# Varying a nanobody against an archaeal nucleotidyl transferase

The surface that this nanobody covered on an archaeal nucleotidyl transferase was built from helices and loops near both ends of the enzyme's sequence. It mixed aromatic and aliphatic side chains with charged ones.

Target sequence: MKAIILAGGRGKRLKPVTDYVPKPLVPIKNIPIIEWQIRYLKKFGIKEVIICTGYKTEMIENHLNMKDIGIKIKFSIEKTPLGTGGAIKKAGKMINEKSFFVLNGDTITNIDLKKLQKKKNAIAAIELRTKYGILETDDDKILNFREKKEISDTWMNAGIYHLEKTVLKELPDKGDIEKTVFPKYAKKGTLNTVKFKNTKWYSVDSFKDMEECALEIEKIIK

Starting nanobody sequence: QLQLQESGPGLVKPSETLSLTCTVSGGSSSSRFRFVGWIRQPPGKGLEWIGHILVIDFILYNPSLENRVTISVDTSKNQFSLKLSSVTAADTAVYYCARIDKSEGGFDHRGQGTLVTVSS

The predicted pose of the binder on its target:
């Protein structure tokens, strides 16, 4: 089983750090974000990882080539942004298996890939999160006030996919899978999901996200 | 309401250690040393990031300076510090303690700055 990590972003909300290093190499608890993600994939028996790179690709290659992480690493280098669909299609040329995983480059999680693998063309889903208070109302009366909680039974894309190899033929050379294949498959009833509750999930986009992730990351990725 | 003030010697000899302190006042005691750090501006050049604290035991450093720089916190004095070892004339700059915007990045608040000259 192989996995693709989409690691081509600029990390603009992590300036000034990302002016000096690409986001995948920004450390959390002294370990780069990309290395945490590779440890996670290795835990689930992934034998090979293909890393989609763009910004400061050479730094990422040099760093990972100098380390024995215990997993085979290949790079899919994008000279221009291809979008998520284009990136997966290009990296997919190195995949001869019937299916594969895709992981967004900013995601730190303990989502169980064995459960996700049981569904073809599946998106991992977690409960939707809000940064604002949640109000339960009856007409003009507030019945319950909750701060910054997960919204029960409302599901968001966790940025982890299990895809059949046949998807690669339908991906655009440039463009996002979320705007092309995923809506098309959903309309046909061929896009599945696996829902996860009581899991840890972080999208690391800001220094605040890094701080929050750092508090739990060693417990998440063991 | 967070206030940041630099202090330390304005002159440092080559090969020695530059040592600066930032006194922090205002803000809540629980957030006083979060998302703060050091930047510098060499003469005629732009701002250069040195390093910053996310939380007391989680500090990020500019990789070009990482081997020479240490940032530490003294909570009893409401201070955090910069030590830069083995200085040369290239380390002459105005040094600022500053806060990084935790959501958008970049420096949104800084002290008045202190000039440190590296010279014999």

All structures, and all verdicts on whether binding rose, fell or held steady, were computed rather than measured. Numbering is sequential along each chain, and residues belong to the nanobody unless marked as the target's. Its three binding loops are CDR1, CDR2 and CDR3.

## Design 1: p.Phe58Val

Phe58 in CDR2 rested against target Pro27, Ile28 and Ala214. Replacing it with valine was computed to be unfavorable, so the starting sequence was kept. No reliable binding pose emerged, but valine was probably too short to cover this nonpolar patch.

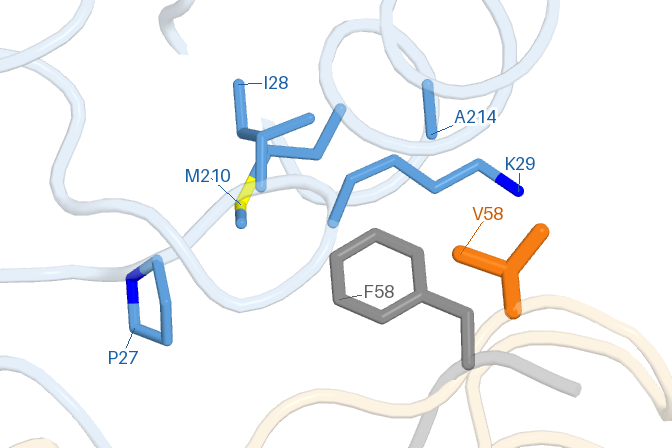
Position 58 in p.Phe58Val, with the old side chain gray, the new one orange, and target Pro27, Ile28, Lys29, Met210 and Ala214 blue. Dashes in these pictures mark polar contacts in a single prediction; the text counts only contacts that most of the models share.

## Design 2: p.Phe35Leu + p.Gly106Leu

Phe35 in CDR1 lay against target Phe207 and Glu211, while Gly106 in CDR3 shared a backbone hydrogen bond with target Lys15. The pair was computed to be strongly unfavorable, and the nanobody could not be placed with confidence. Losing the ring, crowding the loop, or both may have been responsible.

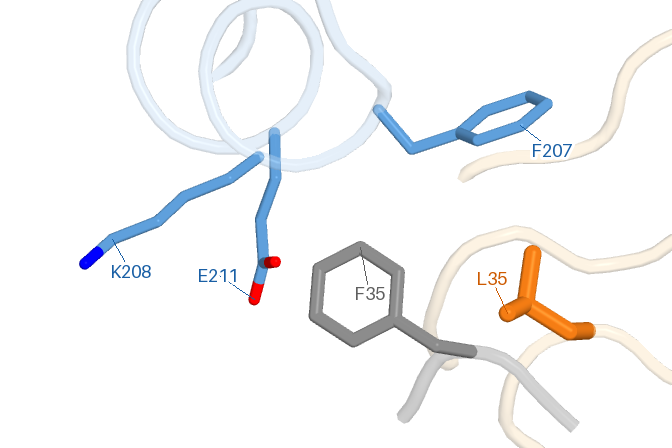
The p.Phe35Leu mutation beside target Phe207, Lys208 and Glu211.

## Design 3: p.Ser103Glu

Ser103 in CDR3 only grazed target Arg13 and Ser206. Glutamate here was computed to be favorable, making this the best design so far. Glu103 formed a salt bridge with target Lys208 and a backbone hydrogen bond to target Arg13. A longer, negative side chain apparently suited this positively charged region.

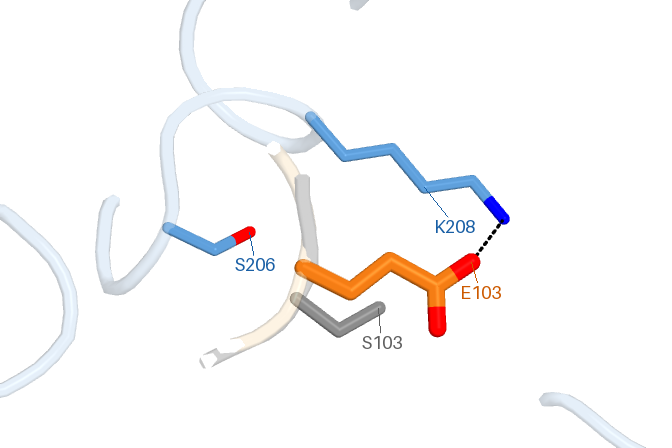
The p.Ser103Glu mutation with target Ser206 and Lys208.

## Design 4: p.Lys102Arg

Lys102 in CDR3 made backbone-to-backbone hydrogen bonds with target Phe207 and Lys208 and leaned on the latter. Arginine was computed to be about neutral relative to design 3 and was not adopted. It preserved those contacts and added a salt bridge with target Glu211, but its positive charge lay near target Lys208, perhaps cancelling the gain.

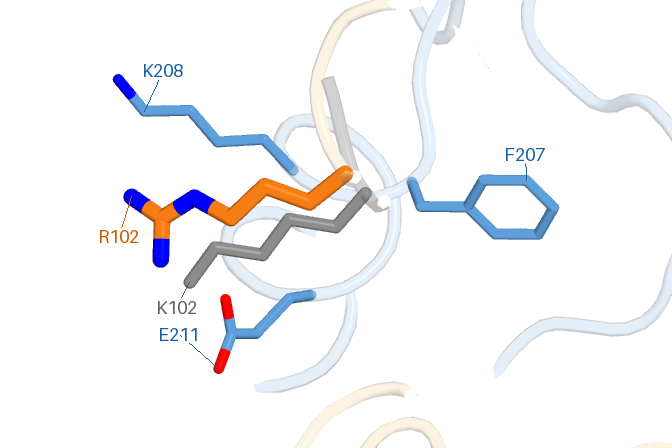
Target Phe207, Lys208 and Glu211 around p.Lys102Arg.

## Design 5: p.Phe35Asp + p.Asp101Trp

Phe35 contacted target Phe207 and Glu211, whereas Asp101 in CDR3 merely brushed target Phe207. The computed effect was strongly unfavorable, with no dependable pose. Aspartate at 35 would trade aromatic packing for a negative charge near target Glu211, although the bulky tryptophan could also have done harm.

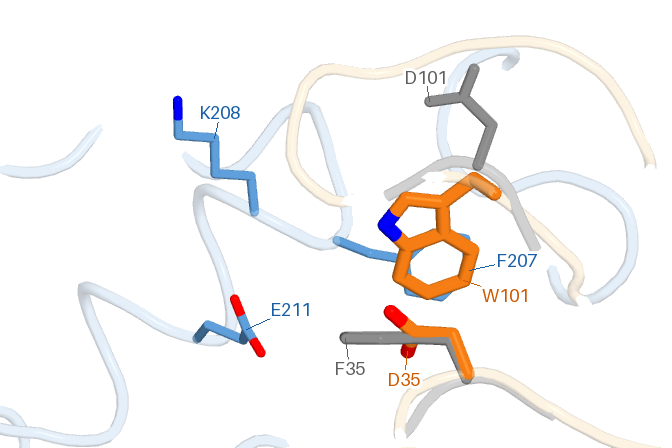
The p.Phe35Asp + p.Asp101Trp variant laid onto the earlier design's pose, with target Phe207, Lys208 and Glu211.

## Design 6: p.Leu54Asp + p.Phe58His

In the best design so far, CDR2 residues Leu54 and Phe58 met target Phe207 and Pro27, respectively. Making both more polar was computed to be highly unfavorable. His58 still reached target Pro27, but Asp54 only skimmed target Met210, and Glu103 lost its hydrogen bond to target Arg13. A carboxylate was plausibly a poor partner for the target's ring, though histidine may have contributed.

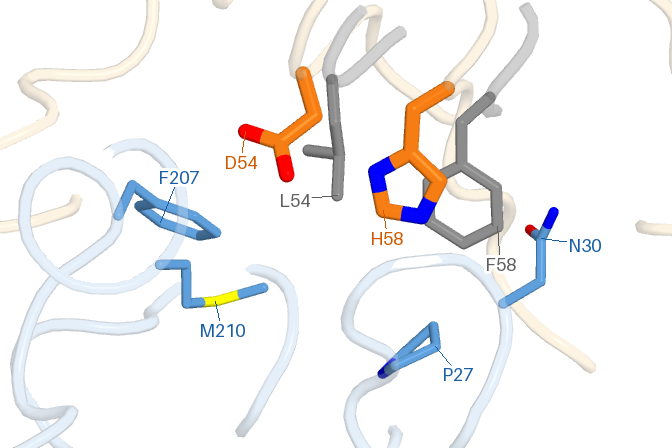
The p.Leu54Asp + p.Phe58His pair with target Pro27, Asn30, Phe207 and Met210.

## Design 7: p.Leu54Ile

Leu54, which sat against target Phe207, was exchanged for its isomer. This was computed to be favorable, and Ile54 joined Glu103 in the best design so far. Isoleucine packed against both target Phe207 and Glu211, while Glu103 gained a salt bridge with target Arg13. Branching closer to the backbone may have improved the fit while keeping the position hydrophobic.

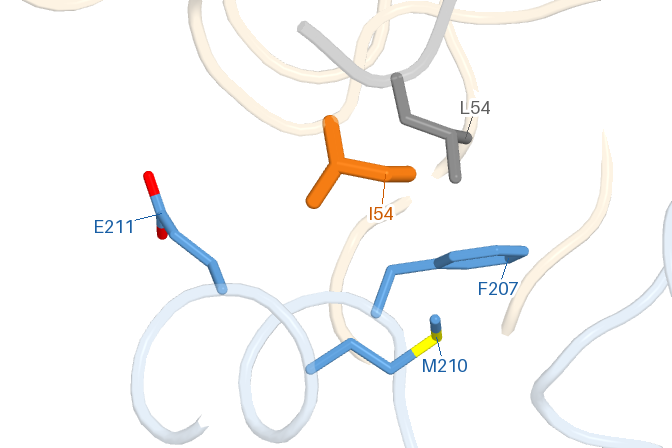
Target Phe207, Met210 and Glu211 around p.Leu54Ile.

## Design 8: p.Lys102Phe

Lys102 bonded through its backbone to target Phe207 and Lys208 and also packed against that lysine. Phenylalanine was computed to be strongly unfavorable against design 7, leaving the pose uncertain. Since arginine had been tolerated, the position probably suited a flexible, polar side chain better than a rigid ring.

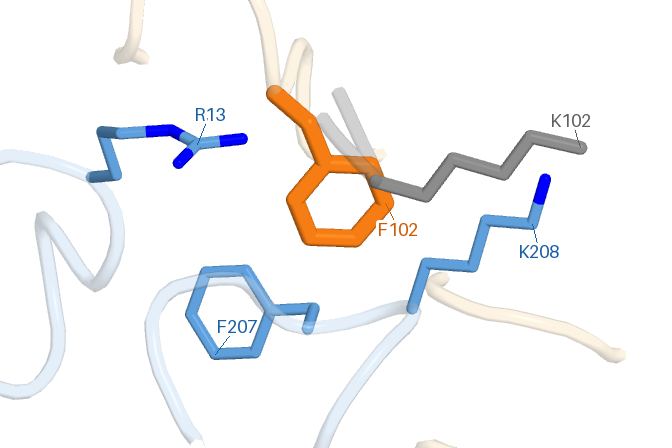
The p.Lys102Phe variant superimposed on the earlier design's pose, with target Arg13, Phe207 and Lys208.

## Design 9: p.Phe58Asn + p.Gly106Glu

Phe58 now covered target Pro27, Ile28, Met210 and Ala214, and Gly106 bonded to the backbone of target Lys15. Together the mutations were computed to be very unfavorable. Asn58 made only glancing contacts. Glu106 kept its backbone bond, but neighboring Gly105 lost one to target Arg13. Both thinner packing and a disturbed CDR3 may have mattered.

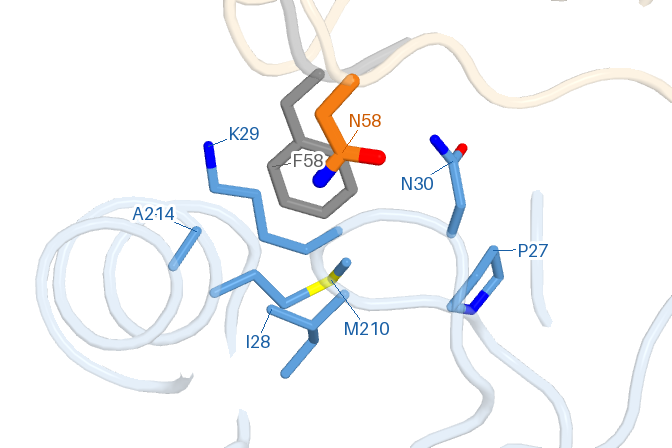
The p.Phe58Asn mutation among target Pro27, Ile28, Lys29, Asn30, Met210 and Ala214.

## Design 10: p.Phe58Leu + p.Glu103Asp

Phe58 occupied the same nonpolar patch, and Glu103 formed salt bridges with target Arg13 and Lys208. These conservative replacements were computed to be strongly unfavorable, and no trustworthy pose resulted. Each shortened a side chain while keeping its general character, suggesting that reach mattered at one or both positions.

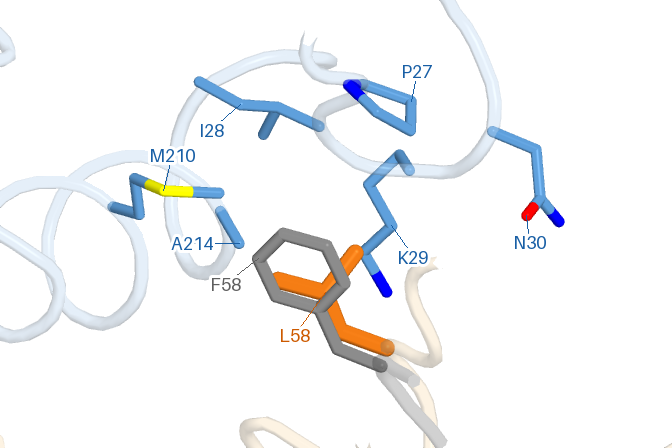
Target Pro27, Ile28, Lys29, Asn30, Met210 and Ala214 around p.Phe58Leu.

## Design 11: p.Asp101Leu + p.Gly105Asn

Within CDR3, Asp101 lightly touched target Phe207, and Gly105 shared a backbone hydrogen bond with target Arg13. The computed result was highly unfavorable, without a reliable placement. Either mutation might have altered the loop's shape, since aspartate often supports turns and glycine permits unusual backbone angles.

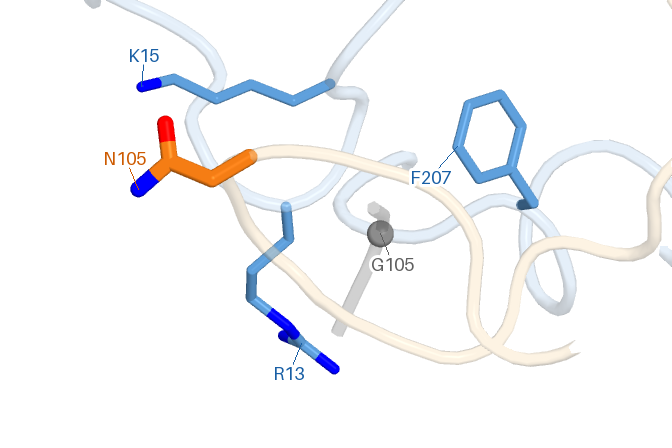
The p.Gly105Asn mutation laid onto the earlier design's pose, near target Arg13, Lys15 and Phe207.

## Design 12: p.Phe58Tyr + p.Gly106Thr

Phe58 spanned target Pro27, Ile28, Met210 and Ala214, while Gly106 held the backbone of target Lys15. This combination was computed to be unfavorable. Tyr58 packed against target Met210, Glu211 and Ala214, and Thr106 only grazed target Pro16. Leu60 gained contact with target Phe207, but hydrogen bonds from Trp49 to target Tyr20 and from Gly105 to target Arg13 disappeared. The added hydroxyl or the branched threonine may have shifted the nanobody.

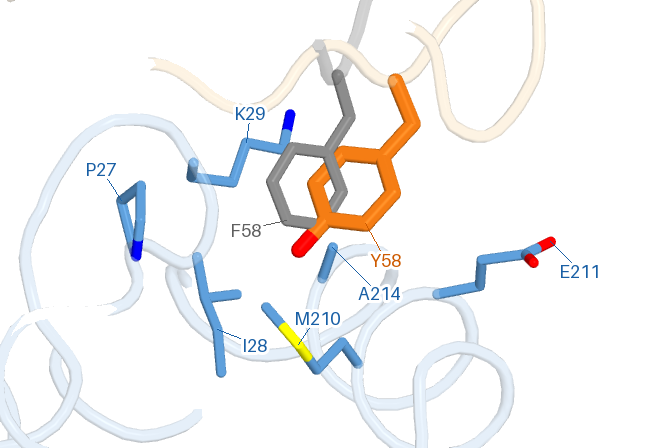
The p.Phe58Tyr mutation with target Pro27, Ile28, Lys29, Met210, Glu211 and Ala214.

## Design 13: p.Asp57Arg

Asp57 in CDR2 had no consistent contact with the target. Reversing its charge was computed to be strongly unfavorable and left the pose unresolved. The contacts did not explain this, although repulsion from target Lys29 was one possibility.

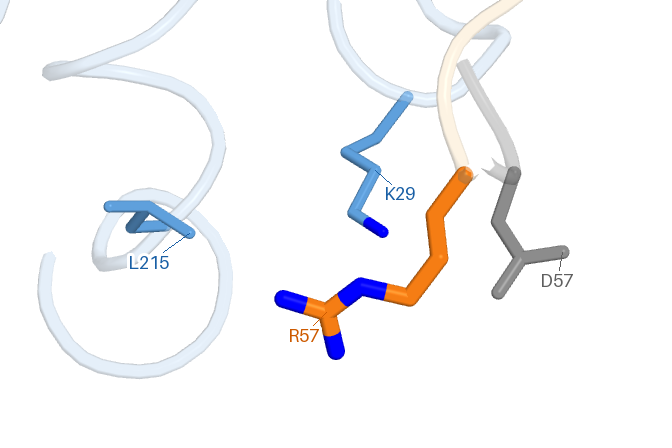
The p.Asp57Arg variant superimposed on the earlier design's pose, with target Lys29 and Leu215.

## Design 14: p.Gly106Val

Gly106, the backbone partner of target Lys15, was changed on its own. Valine was computed to be highly unfavorable. It made no lasting target contact, and Gly105 lost its bond to target Arg13, as in the designs carrying Glu106 or Thr106. The loop likely relied on glycine's small size or flexibility to lie along the target.

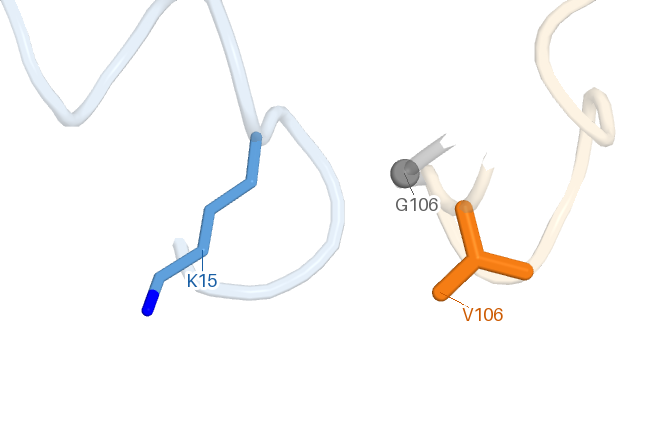
The p.Gly106Val mutation and target Lys15.

## Design 15: p.Phe35Met

Phe35, which pressed against target Phe207 and Glu211, became methionine. The computed effect was strongly unfavorable. Met35 retained only the contact with target Phe207, and Glu103 lost its salt bridge with target Arg13. Hydrophobicity alone seemed insufficient here, perhaps because a flexible chain could not reproduce the ring's broad, flat face.

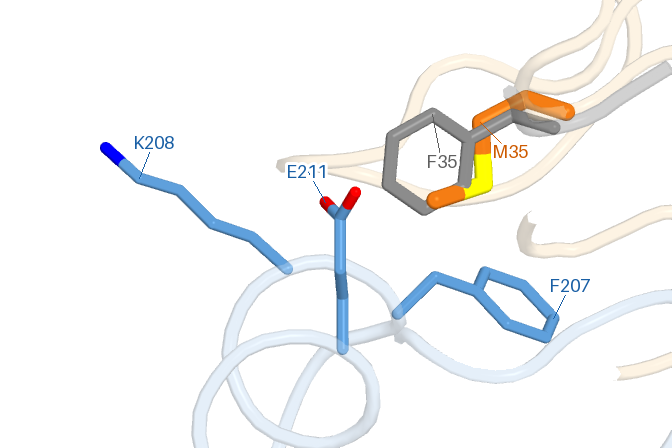
Target Phe207, Lys208 and Glu211 around p.Phe35Met.

## Design 16: p.Ile54Asn + p.Phe58Arg

Ile54 lay against target Phe207 and Glu211, and Phe58 against target Pro27, Ile28, Met210 and Ala214. Replacing both was computed to be very unfavorable, so design 7 remained the best design so far. No convincing pose was obtained, but burying polar or charged groups against this largely nonpolar surface would probably be costly.

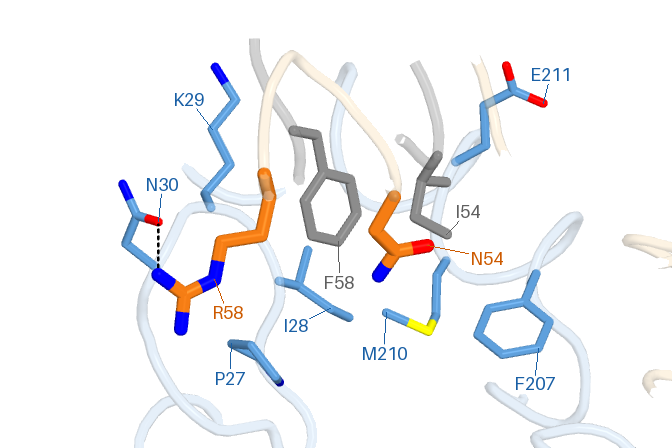
The p.Ile54Asn + p.Phe58Arg pair with target Pro27, Ile28, Lys29, Asn30, Phe207, Met210 and Glu211.

## Design 17: p.Phe33Leu + p.Val55Ser

Phe33 in CDR1 made no persistent target contact, and Val55 in CDR2 only brushed target Glu211. The pair was computed to be favorable and was kept. Neither new residue gained contacts, but Phe35 now also packed against target Lys208, and Leu60 in CDR2 against target Phe207 and Met210. The smaller side chains may have let their neighbors settle closer, though neither mutation could be credited alone.

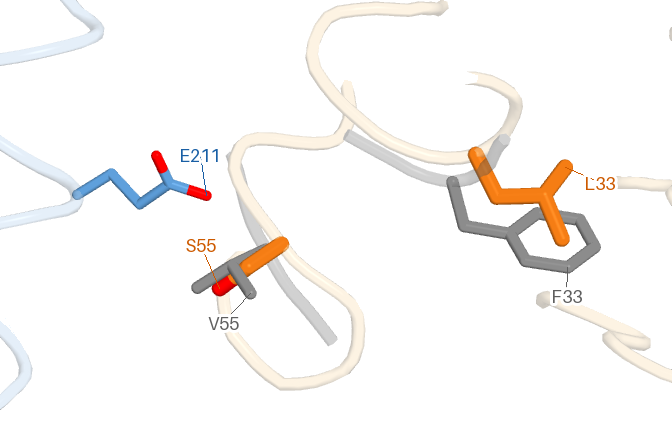
The p.Phe33Leu + p.Val55Ser pair with target Glu211.

## The final design: p.Phe33Leu + p.Leu54Ile + p.Val55Ser + p.Ser103Glu

Design 17 was the best overall. Its combined mutations were computed to be strongly favorable relative to the start, and its interface was predicted with confidence.

Final nanobody sequence: QLQLQESGPGLVKPSETLSLTCTVSGGSSSSRLRFVGWIRQPPGKGLEWIGHIISIDFILYNPSLENRVTISVDTSKNQFSLKLSSVTAADTAVYYCARIDKEEGGFDHRGQGTLVTVSS

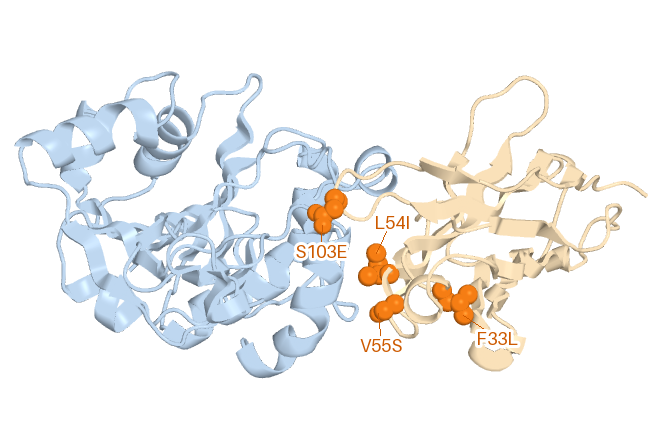
The whole final complex, with the target pale blue, the nanobody pale orange, and side chains that differ from the start as orange spheres.

## What this target wanted from a binder

The predictions favored closely fitted hydrophobic packing around target Phe207, which was contacted by Phe35, His52, Ile54, Leu60 and Ile100. Shape counted: phenylalanine outperformed methionine at 35, and isoleucine outperformed leucine at 54. Phenylalanine was also preferred at 58, across target Pro27, Ile28, Met210 and Ala214, although valine was the only alternative tested alone. Trp49, Asn62, Pro63 and Phe107 covered target Pro16, Val17, Tyr20 and Val21, and Arg34 paired with target Glu211, but these positions were never varied.

In CDR3, the predictions favored glutamate at 103 to engage target Arg13 and Lys208, lysine or arginine at 102, and glycine at 106, and possibly 105, for backbone hydrogen bonding. Outside the main contacts, Leu33 and Ser55 were favored as a pair.

The changes to avoid, judging by predicted binding, were removing the ring at 35 or 58, introducing one at 102, adding a side chain at 106, and placing arginine at 57. Polar residues at 54, bulky hydrophobic ones at 101 and aspartate at 103 also looked risky, though each was seen only alongside another mutation.